Biochemist: The target is a glutathione S-transferase from Burkholderiales: MEPVLFFATPGGCSLGAVIAFEWSGLPYRLCRVPFADEAANHDYRRINPLGQTPGLLADGKVIAQSLAILNHIAARSDDPRMGPKSGAGLDRLNMLLGFLHTSYFSSYLPYWKALRGVSDEDSAVYAKLGSGLVQTAHEQLELLLGDRPWLCGDSPTIADAYFAGIVRWNDFHRAIDQSQFGRITALRARLEQLPAVQFGYAAENGLPLVSEGQFKGLVTAAELASASTGYV

The starting minibinder is: MTFYEKLLDFFLKSGETEEEAKKRAKKIDEKVEESKPPKYLKKYVRNIIDYFEKSDAYENAAENLLSFLAIIF

Here is the predicted structure of the unmutated complex.
């Protein structure tokens, strides 16, 4: 059975894993986990008890976390967009993946907290903290990107795929004026022209899918309910 | 434009009937008003609507908006 990537819709960080699969040349399927569908979420939690997306079902085992899933894909593909496999190039890839998770992704955590279970007064405090964190993370990412067209150099990699799923969160949270970051906005615009990114957006929005990769179709969590034997 | 009116306008543009759009907009407006934090959530939902409108992504927009809201409810 092909690996199945579980992705939440819309606007989640799962986009990075979708892009990586499209680039990989590996056969794969997608499973939508729309959070408003209680039955689908119930079935998904039977497969991935943590319930977060992305999740990957591969060879009867579940892999959670974007970074783990991206590395799983990269380890099984020779496509150069998986990124360098050794040496200084790998150091840069890992530095960027680490930064994207611990600094860029995490800079938005106060905004996600601001949405639920707090007063409007407390939400404003979280948003103010988040604005500073997101601003700093963008400044640091601009520095790390430098004059490069892609995060790792002259070609896109899974670092750019992961970035694509996060950079759009400013559209939702309005944390900063993202236009002041010319390198980041140019990178974002460049990514949006790529077929793999357009495929990911179409999958999230329930639109007709045109894959240039080895996408083998959608499956439901109900169809997979007995397929998992737990986490890796 | 009130939060309800913004919701209603969005659902009408998404292709819902007037009856369906009014019912859905009212339900969401009431649920957000009963939530914590109601004013911040209204701002966030307006940003989500703007996101869909900017990308002209009206197909399945009602279901997609509900998916965004389910993250917070």
């Amino acid at each position: 059975m092909e690996p199945v990537l579980f992705f939440a819709t819309p606007g989640g960080c799962s986009l990075g894993a979708v892009i990586a699969f499209e680039w990989s040349g590996l056969p794969y399927r997608l499973c939508r986990v729309p959070f408003a569908d209680e039955a689908a979420n119930h079935d998904y939690r039977r497969i991935n008890p943590l319930g977060q997306t992305p999740g990957l079902l591969a060879d009867g085992k579940v892999i959670a976390q974007s970074l783990a899933i991206l590395n799983h894909i990269a380890a099984r593909s020779d496509d150069p967009r998986m990124g360098p496999k050794s040496g200084a190039g790998l150091d840069r890839l890992n530095m960027l993946l680490g930064f994207l998770h611990t600094s860029y992704f995490s800079s938005y955590l106060p905004y996600w907290k601001a949405l639920r279970g707090v007063s409007d007064e407390d939400s404003a405090v979280y948003a103010k903290l988040g604005s500073g964190l997101v601003q700093t993370a963008h400044e640091q990412l601009e520095l790390l990107l430098g004059d490069r067209p892609w995060l790792c150099g002259d070609s896109p990699t899974i670092a750019d795929a992961y970035f694509a799923g996060i950079v759009r969160w400013n559209d939702f949270h309005r944390a900063i004026d993202q236009s002041q970051f010319g390198r980041i906005t140019a990178l974002r615009a460049r990514l949006e022209q790529l077929p793999a990114v357009q495929f990911g957006y179409a999958a999230e929005n329930g639109l007709p899918l045109v894959s240039e990769g080895q996408f083998k179709g959608l499956v439901t969590a109900a169809e997979l309910a007995s397929a998992s034997t737990g986490y890796v | 434009m009130t939060f309800y009116e913004k919701l209603l306008d969005f659902f009408l543009k998404s292709g819902e009937t007037e009856e369906e759009a009014k019912k859905r907009a009212k339900k969401i407006d009431e649920k957000v008003e009963e939530s914590k934090p109601p004013k911040y959530l209204k701002k966030y939902v307006r940003n989500i609507i703007d996101y869909f409108e900017k990308s002209d992504a009206y197909e399945n927009a009602a279901e997609n908006l509900l998916s965004f809201l389910a993250i917070i409810f």

Structural biologist: All structures and outcomes here are computed predictions, untested by experiment.

Biochemist: Does K39N/L41Q reduce predicted binding?

Structural biologist: No, it increases it, and this design becomes the baseline. In binder helix 3, Asn39 keeps a backbone hydrogen bond to target Asp120 and adds another through its side chain. Gln41 trades a nonpolar contact with target Leu115 for a hydrogen bond to its backbone. Amides seem to suit these polar groups, though neither mutation is isolated.

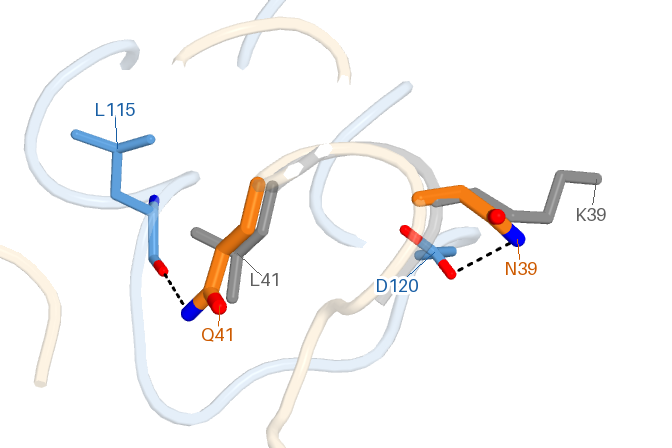
K39N/L41Q beside target Leu115 and Asp120, with old side chains gray, new ones orange and target residues blue. In every panel, a dashed line is a polar contact in that particular model; only those that persist from model to model count as bonds in the text.

Biochemist: Explain briefly how S67D/F68M/A70P changes modelled binding.

Structural biologist: It leaves it about the same, so the baseline stays. In helix 4, Asp67 gains a salt bridge to target Arg32, Met68 still covers target Pro10 and Phe172, and Pro70 keeps alanine's contacts. Binder Tyr40 loses its bond to target Asp120 and gains one to His173, so the changes may cancel.

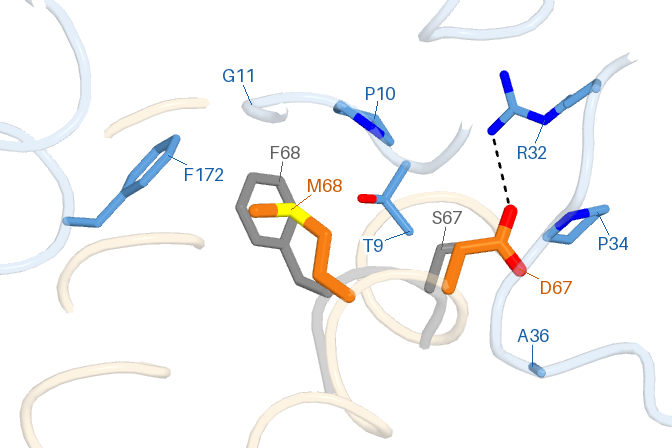
S67D/F68M near target Pro10, Arg32 and Phe172.

Biochemist: Is R24K/P37A/N64F predicted to outperform the baseline?

Structural biologist: No, it underperforms badly. Position 24, in helix 2, has no lasting target contact either way. The binder's loop residue Pro37 nestles among target Leu115, Val118 and Ser123, a fit the smaller alanine loses. In helix 4, Phe64 cannot make asparagine's hydrogen bonds to target Asn205. Either loss could matter.

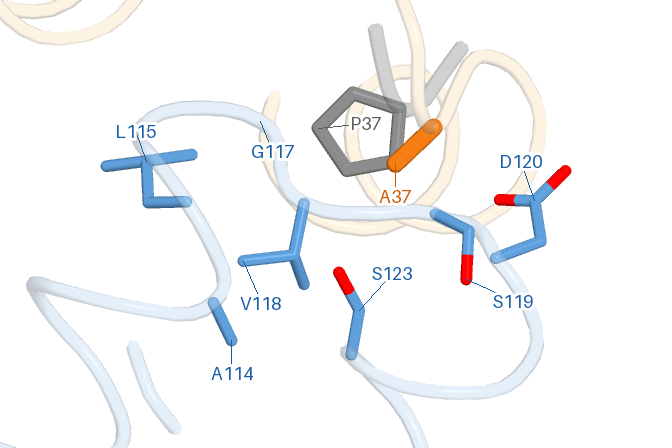
P37A beside target Leu115, Val118 and Ser123.

Biochemist: Does Y40F/I48S/N60D reduce expected binding?

Structural biologist: Yes, it reduces it. In helix 3, Phe40 keeps tyrosine's contacts, but the small, polar Ser48 nearly loses target Phe172. In the following loop, Asp60 gives up bonds to the backbone of target Asn205 and Gly206, perhaps because a carboxylate cannot donate hydrogen bonds.

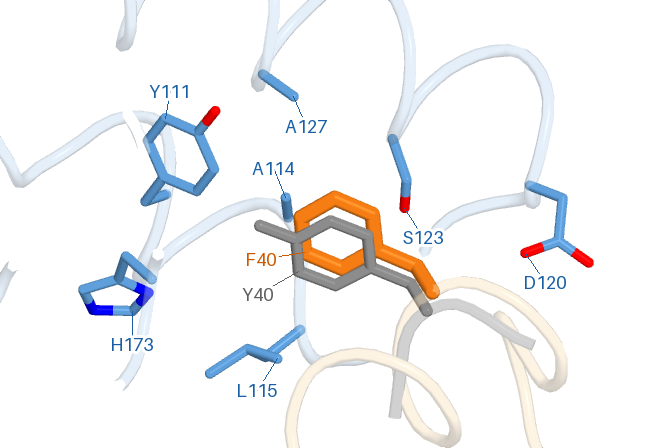
Y40F near target Tyr111, Ala114 and Leu115.

Biochemist: How does Y44H/Y51F/L66F/I72G change predicted binding?

Structural biologist: It erodes it sharply, and the binder shifts. Tyr44 in helix 3 lies against target Trp112, Leu115, Phe172 and His173. Histidine bonds to His173 but leaves Trp112 and Phe172, plausibly underfilling this hydrophobic patch. Phe51 retains tyrosine's contacts, while positions 66 and 72 in helix 4 only graze the target, before and after.

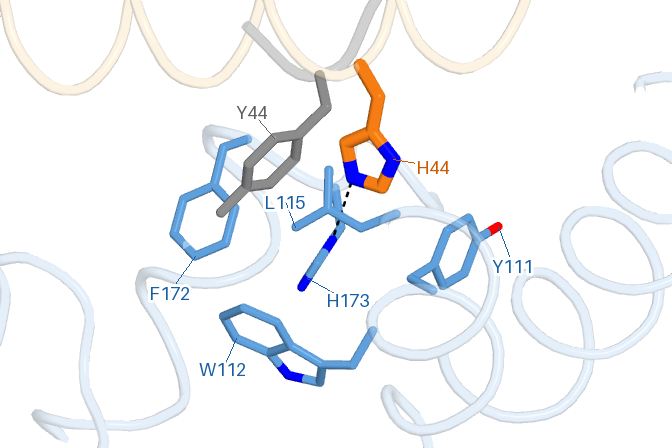
Y44H among target Trp112, Leu115, Phe172 and His173.

Biochemist: Does Y51H/N60Q/N64F/F68I outperform the baseline in the predictions?

Structural biologist: No, it falls far short. His51 stays against target Asp171 and Phe172, but Gln60 and Phe64 forfeit their hydrogen bonds around target Asn205, and Ile68 loses steady contact. Phe64 takes over the surface Phe68 covered, which apparently cannot compensate.

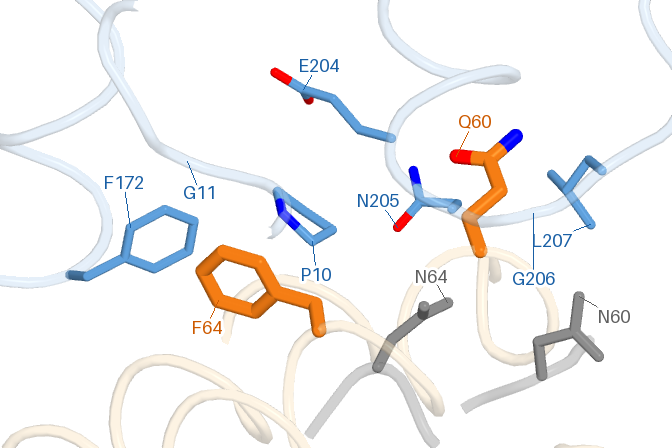
N64F/N60Q near target Pro10, Phe172 and Asn205.

Biochemist: Does K54E/E59I/L66K reduce modelled binding?

Structural biologist: Yes, it lowers it. Position 54 in helix 3 stays off the target, Ile59 in the loop still touches target Leu207, and Lys66 meets target Ala36. Those contacts explain little, though binder Asp50 does lose its salt bridge to target Arg174.

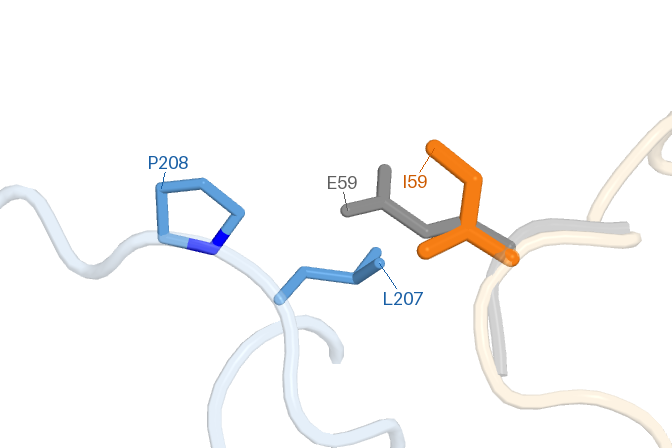
E59I beside target Leu207 and Pro208.

Biochemist: What does K36P/P38K/D50E/S67Q do to predicted binding?

Structural biologist: It boosts it, giving a new baseline. Gln67 reaches farther than serine and hydrogen-bonds to the backbone of target Phe35 and Ala36. Lys38, starting helix 3, bonds to target Asp120 through its backbone, which as a proline had no amide hydrogen. Glu50 preserves the bridge to target Arg174. These gains may outweigh the losses, including the bond to target Gly117 that Pro36 gives up.

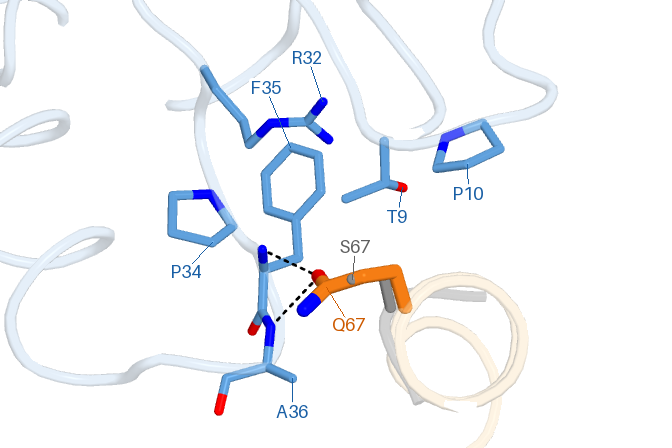
S67Q near target Pro34, Phe35 and Ala36.

Biochemist: Is P37H/E59V/N64Q/Q67Y expected to outperform that baseline?

Structural biologist: No, it underperforms by a wide margin. His37 finds backbone bonds to target Arg116 and Val118 but leaves Asp120 and Ser123. Val59 keeps touching target Leu207. Gln64 and Tyr67 both lose their hydrogen bonds, suggesting that even an amide needs the proper length at 64.

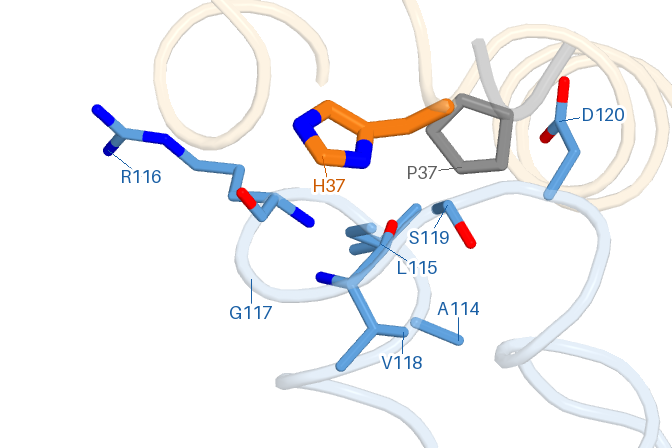
P37H beside target Leu115, Arg116 and Val118.

Biochemist: Does N60Q/N64H/I72L reduce predicted binding?

Structural biologist: Yes, it weakens it. Positions 60 and 64 both stop hydrogen-bonding to target Asn205, and a new bond from His64 to the target's Pro10 backbone seems a poor substitute. Leu72 makes no lasting contact here.

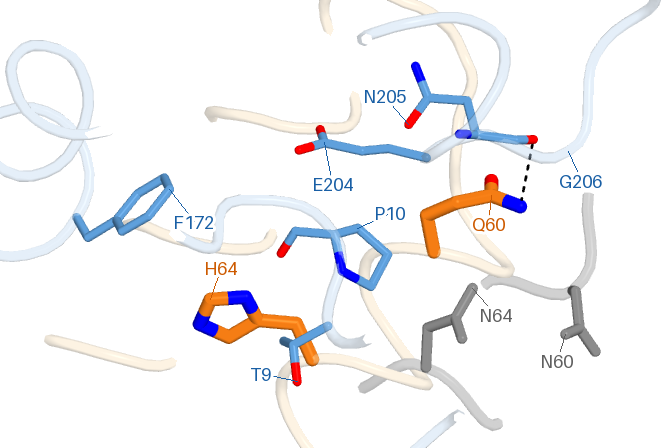
N64H/N60Q near target Pro10 and Asn205, with the old binder overlaid on the new pose.

Biochemist: Explain how Y40A/F52Y/I72L changes computed binding.

Structural biologist: It boosts it, and this design becomes the baseline. Tyr52 in helix 3 adds a hydroxyl and a hydrogen bond to target Asn205, while Leu72 now rests against target Leu115. Ala40 largely abandons tyrosine's contacts with target Tyr111, Ala114, Leu115 and His173, so that ring appears dispensable. Binder Lys43 gains a bond to the His173 backbone.

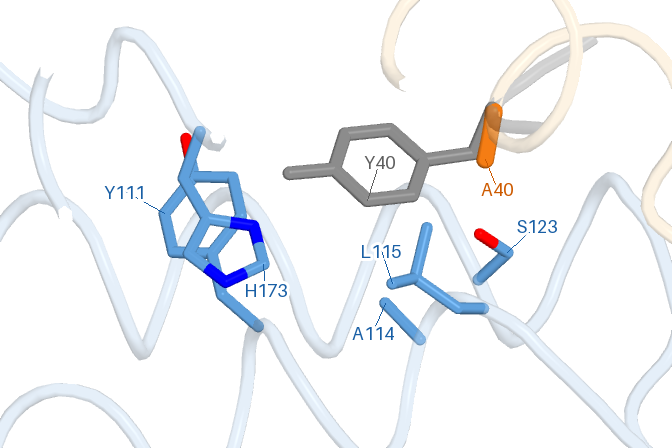
Y40A near target Tyr111, Leu115 and His173.

Biochemist: Is P36V/Q41H/E50Q/L72V predicted to outperform the baseline?

Structural biologist: No, it does far worse, and the binder moves. His41 bonds to target Ser123 instead of the Leu115 backbone, and neutral Gln50 reduces the salt bridge with target Arg174 to a hydrogen bond. Val36 sits clear, while Val72 keeps contact. Binder Pro37 and Lys38 also lose contacts, so their hold on the target may be disrupted.

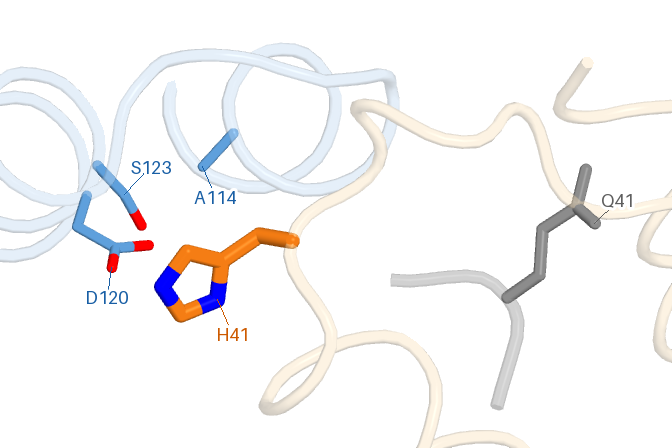
Q41H near target Asp120 and Ser123, with the old binder overlaid on the new pose.

Biochemist: Does L66E/Q67N/F68I reduce expected binding?

Structural biologist: Yes, it reduces it. Position 66 remains peripheral. The shorter Asn67 keeps the bond to target Ala36 but misses Phe35, and Ile68 no longer reaches target Gly11 or Phe172. Both suggest that reach matters along helix 4.

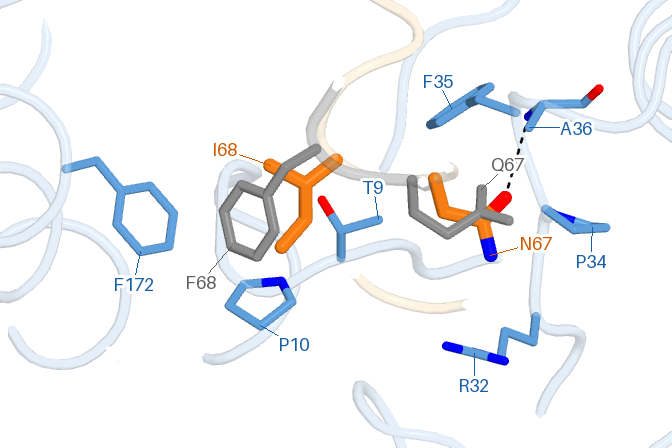
Q67N/F68I near target Phe35, Ala36 and Phe172.

Biochemist: How does Q41L/N64M/Q67N change modelled binding?

Structural biologist: It erodes it severely. Asn67 keeps glutamine's backbone partners this time, so suspicion falls elsewhere. Leu41 loses the bond to target Leu115, and nonpolar Met64 leaves target Pro10 and Asn205 for Arg32.

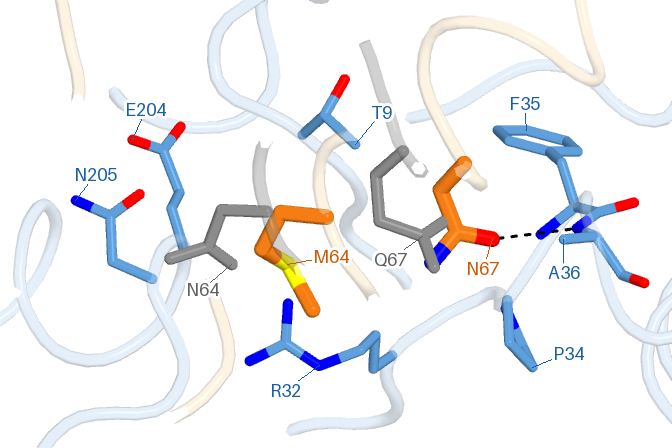
Q67N/N64M near target Arg32, Phe35 and Asn205.

Biochemist: Does P36M/E59I/Q67M outperform the baseline in predicted binding?

Structural biologist: No, it underperforms. Met36 restores a backbone bond to target Gly117, and Ile59 still meets target Leu207. Met67 touches target Thr9 and Pro34 as glutamine does, but loses the bonds to Phe35 and Ala36, hinting that the amide matters beyond its size.

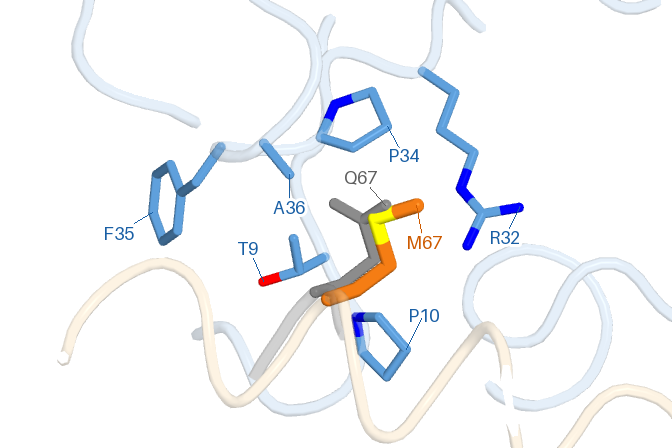
Q67M near target Pro34, Phe35 and Ala36.

Biochemist: Does Q41W/I48L/E59I/Q67F reduce predicted binding?

Structural biologist: Yes, greatly. Trp41 retains the bond to target Leu115, and Leu48 still touches target Phe172. However, Ile59 loses contact, Phe67 lacks glutamine's hydrogen bonds, and binder Tyr44 leaves target Trp112. The added bulk may unsettle the fit.

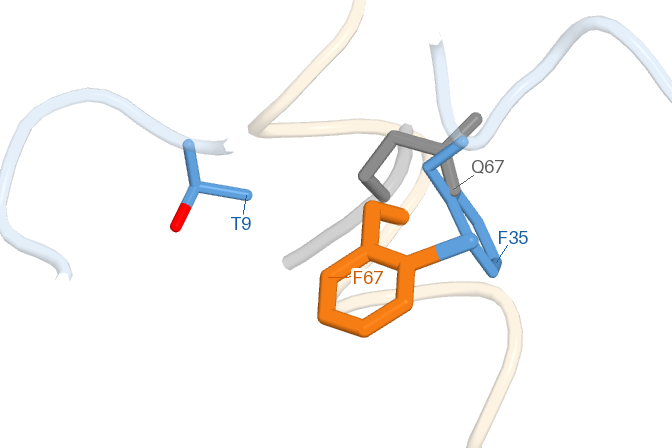
Q67F beside target Thr9 and Phe35, with the old binder overlaid on the new pose.

Biochemist: Which design is best overall?

Structural biologist: The one combining K39N/L41Q, K36P/P38K/D50E/S67Q and Y40A/F52Y/I72L. It has a confidently modelled interface and is predicted to bind far better than the start.

Its sequence is: MTFYEKLLDFFLKSGETEEEAKKRAKKIDEKVEESPPKNAQKKYVRNIIEYYEKSDAYENAAENLLQFLAILF

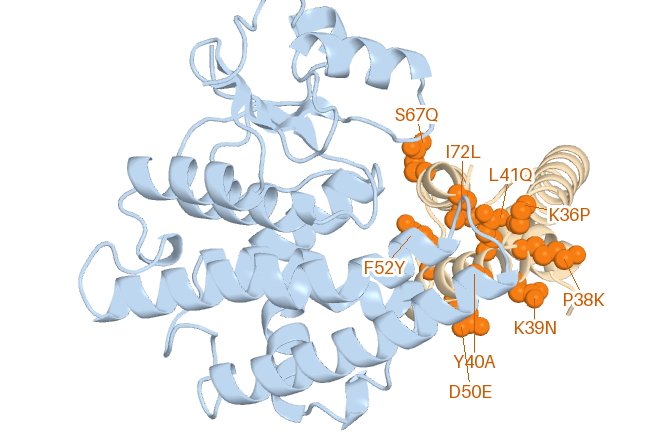
The final complex, with the target pale blue, the binder pale orange and side chains that differ from the start as orange spheres.

Biochemist: What does this target want from a binder?

Structural biologist: The predictions favor hydrophobic contacts flanked by well-placed hydrogen bonds, although mutations come in groups, so individual roles are inferred. The binder's Pro37, Tyr44, Ile48, Tyr51, Phe68, Ile71 and Leu72 cover a surface that includes target Pro10, Trp112, Leu115 and Phe172. Methionine appears tolerable at 68, and position 40 can be small.

Among polar contacts, they favor binder Asn60, Asn64 and Tyr52 around target Asn205, Gln67 at the backbone of target Phe35 and Ala36, and Gln41 at that of target Leu115. They also favor an acid at 50 facing target Arg174, and backbone bonds from 38 and 39 to target Asp120.

They disfavor replacing binder Pro37 or Asn64, as every such design loses ground. Designs that shrink 44 or 48, put isoleucine at 68, or swap the amides at 41, 60 and 67 for other side chains also fare worse.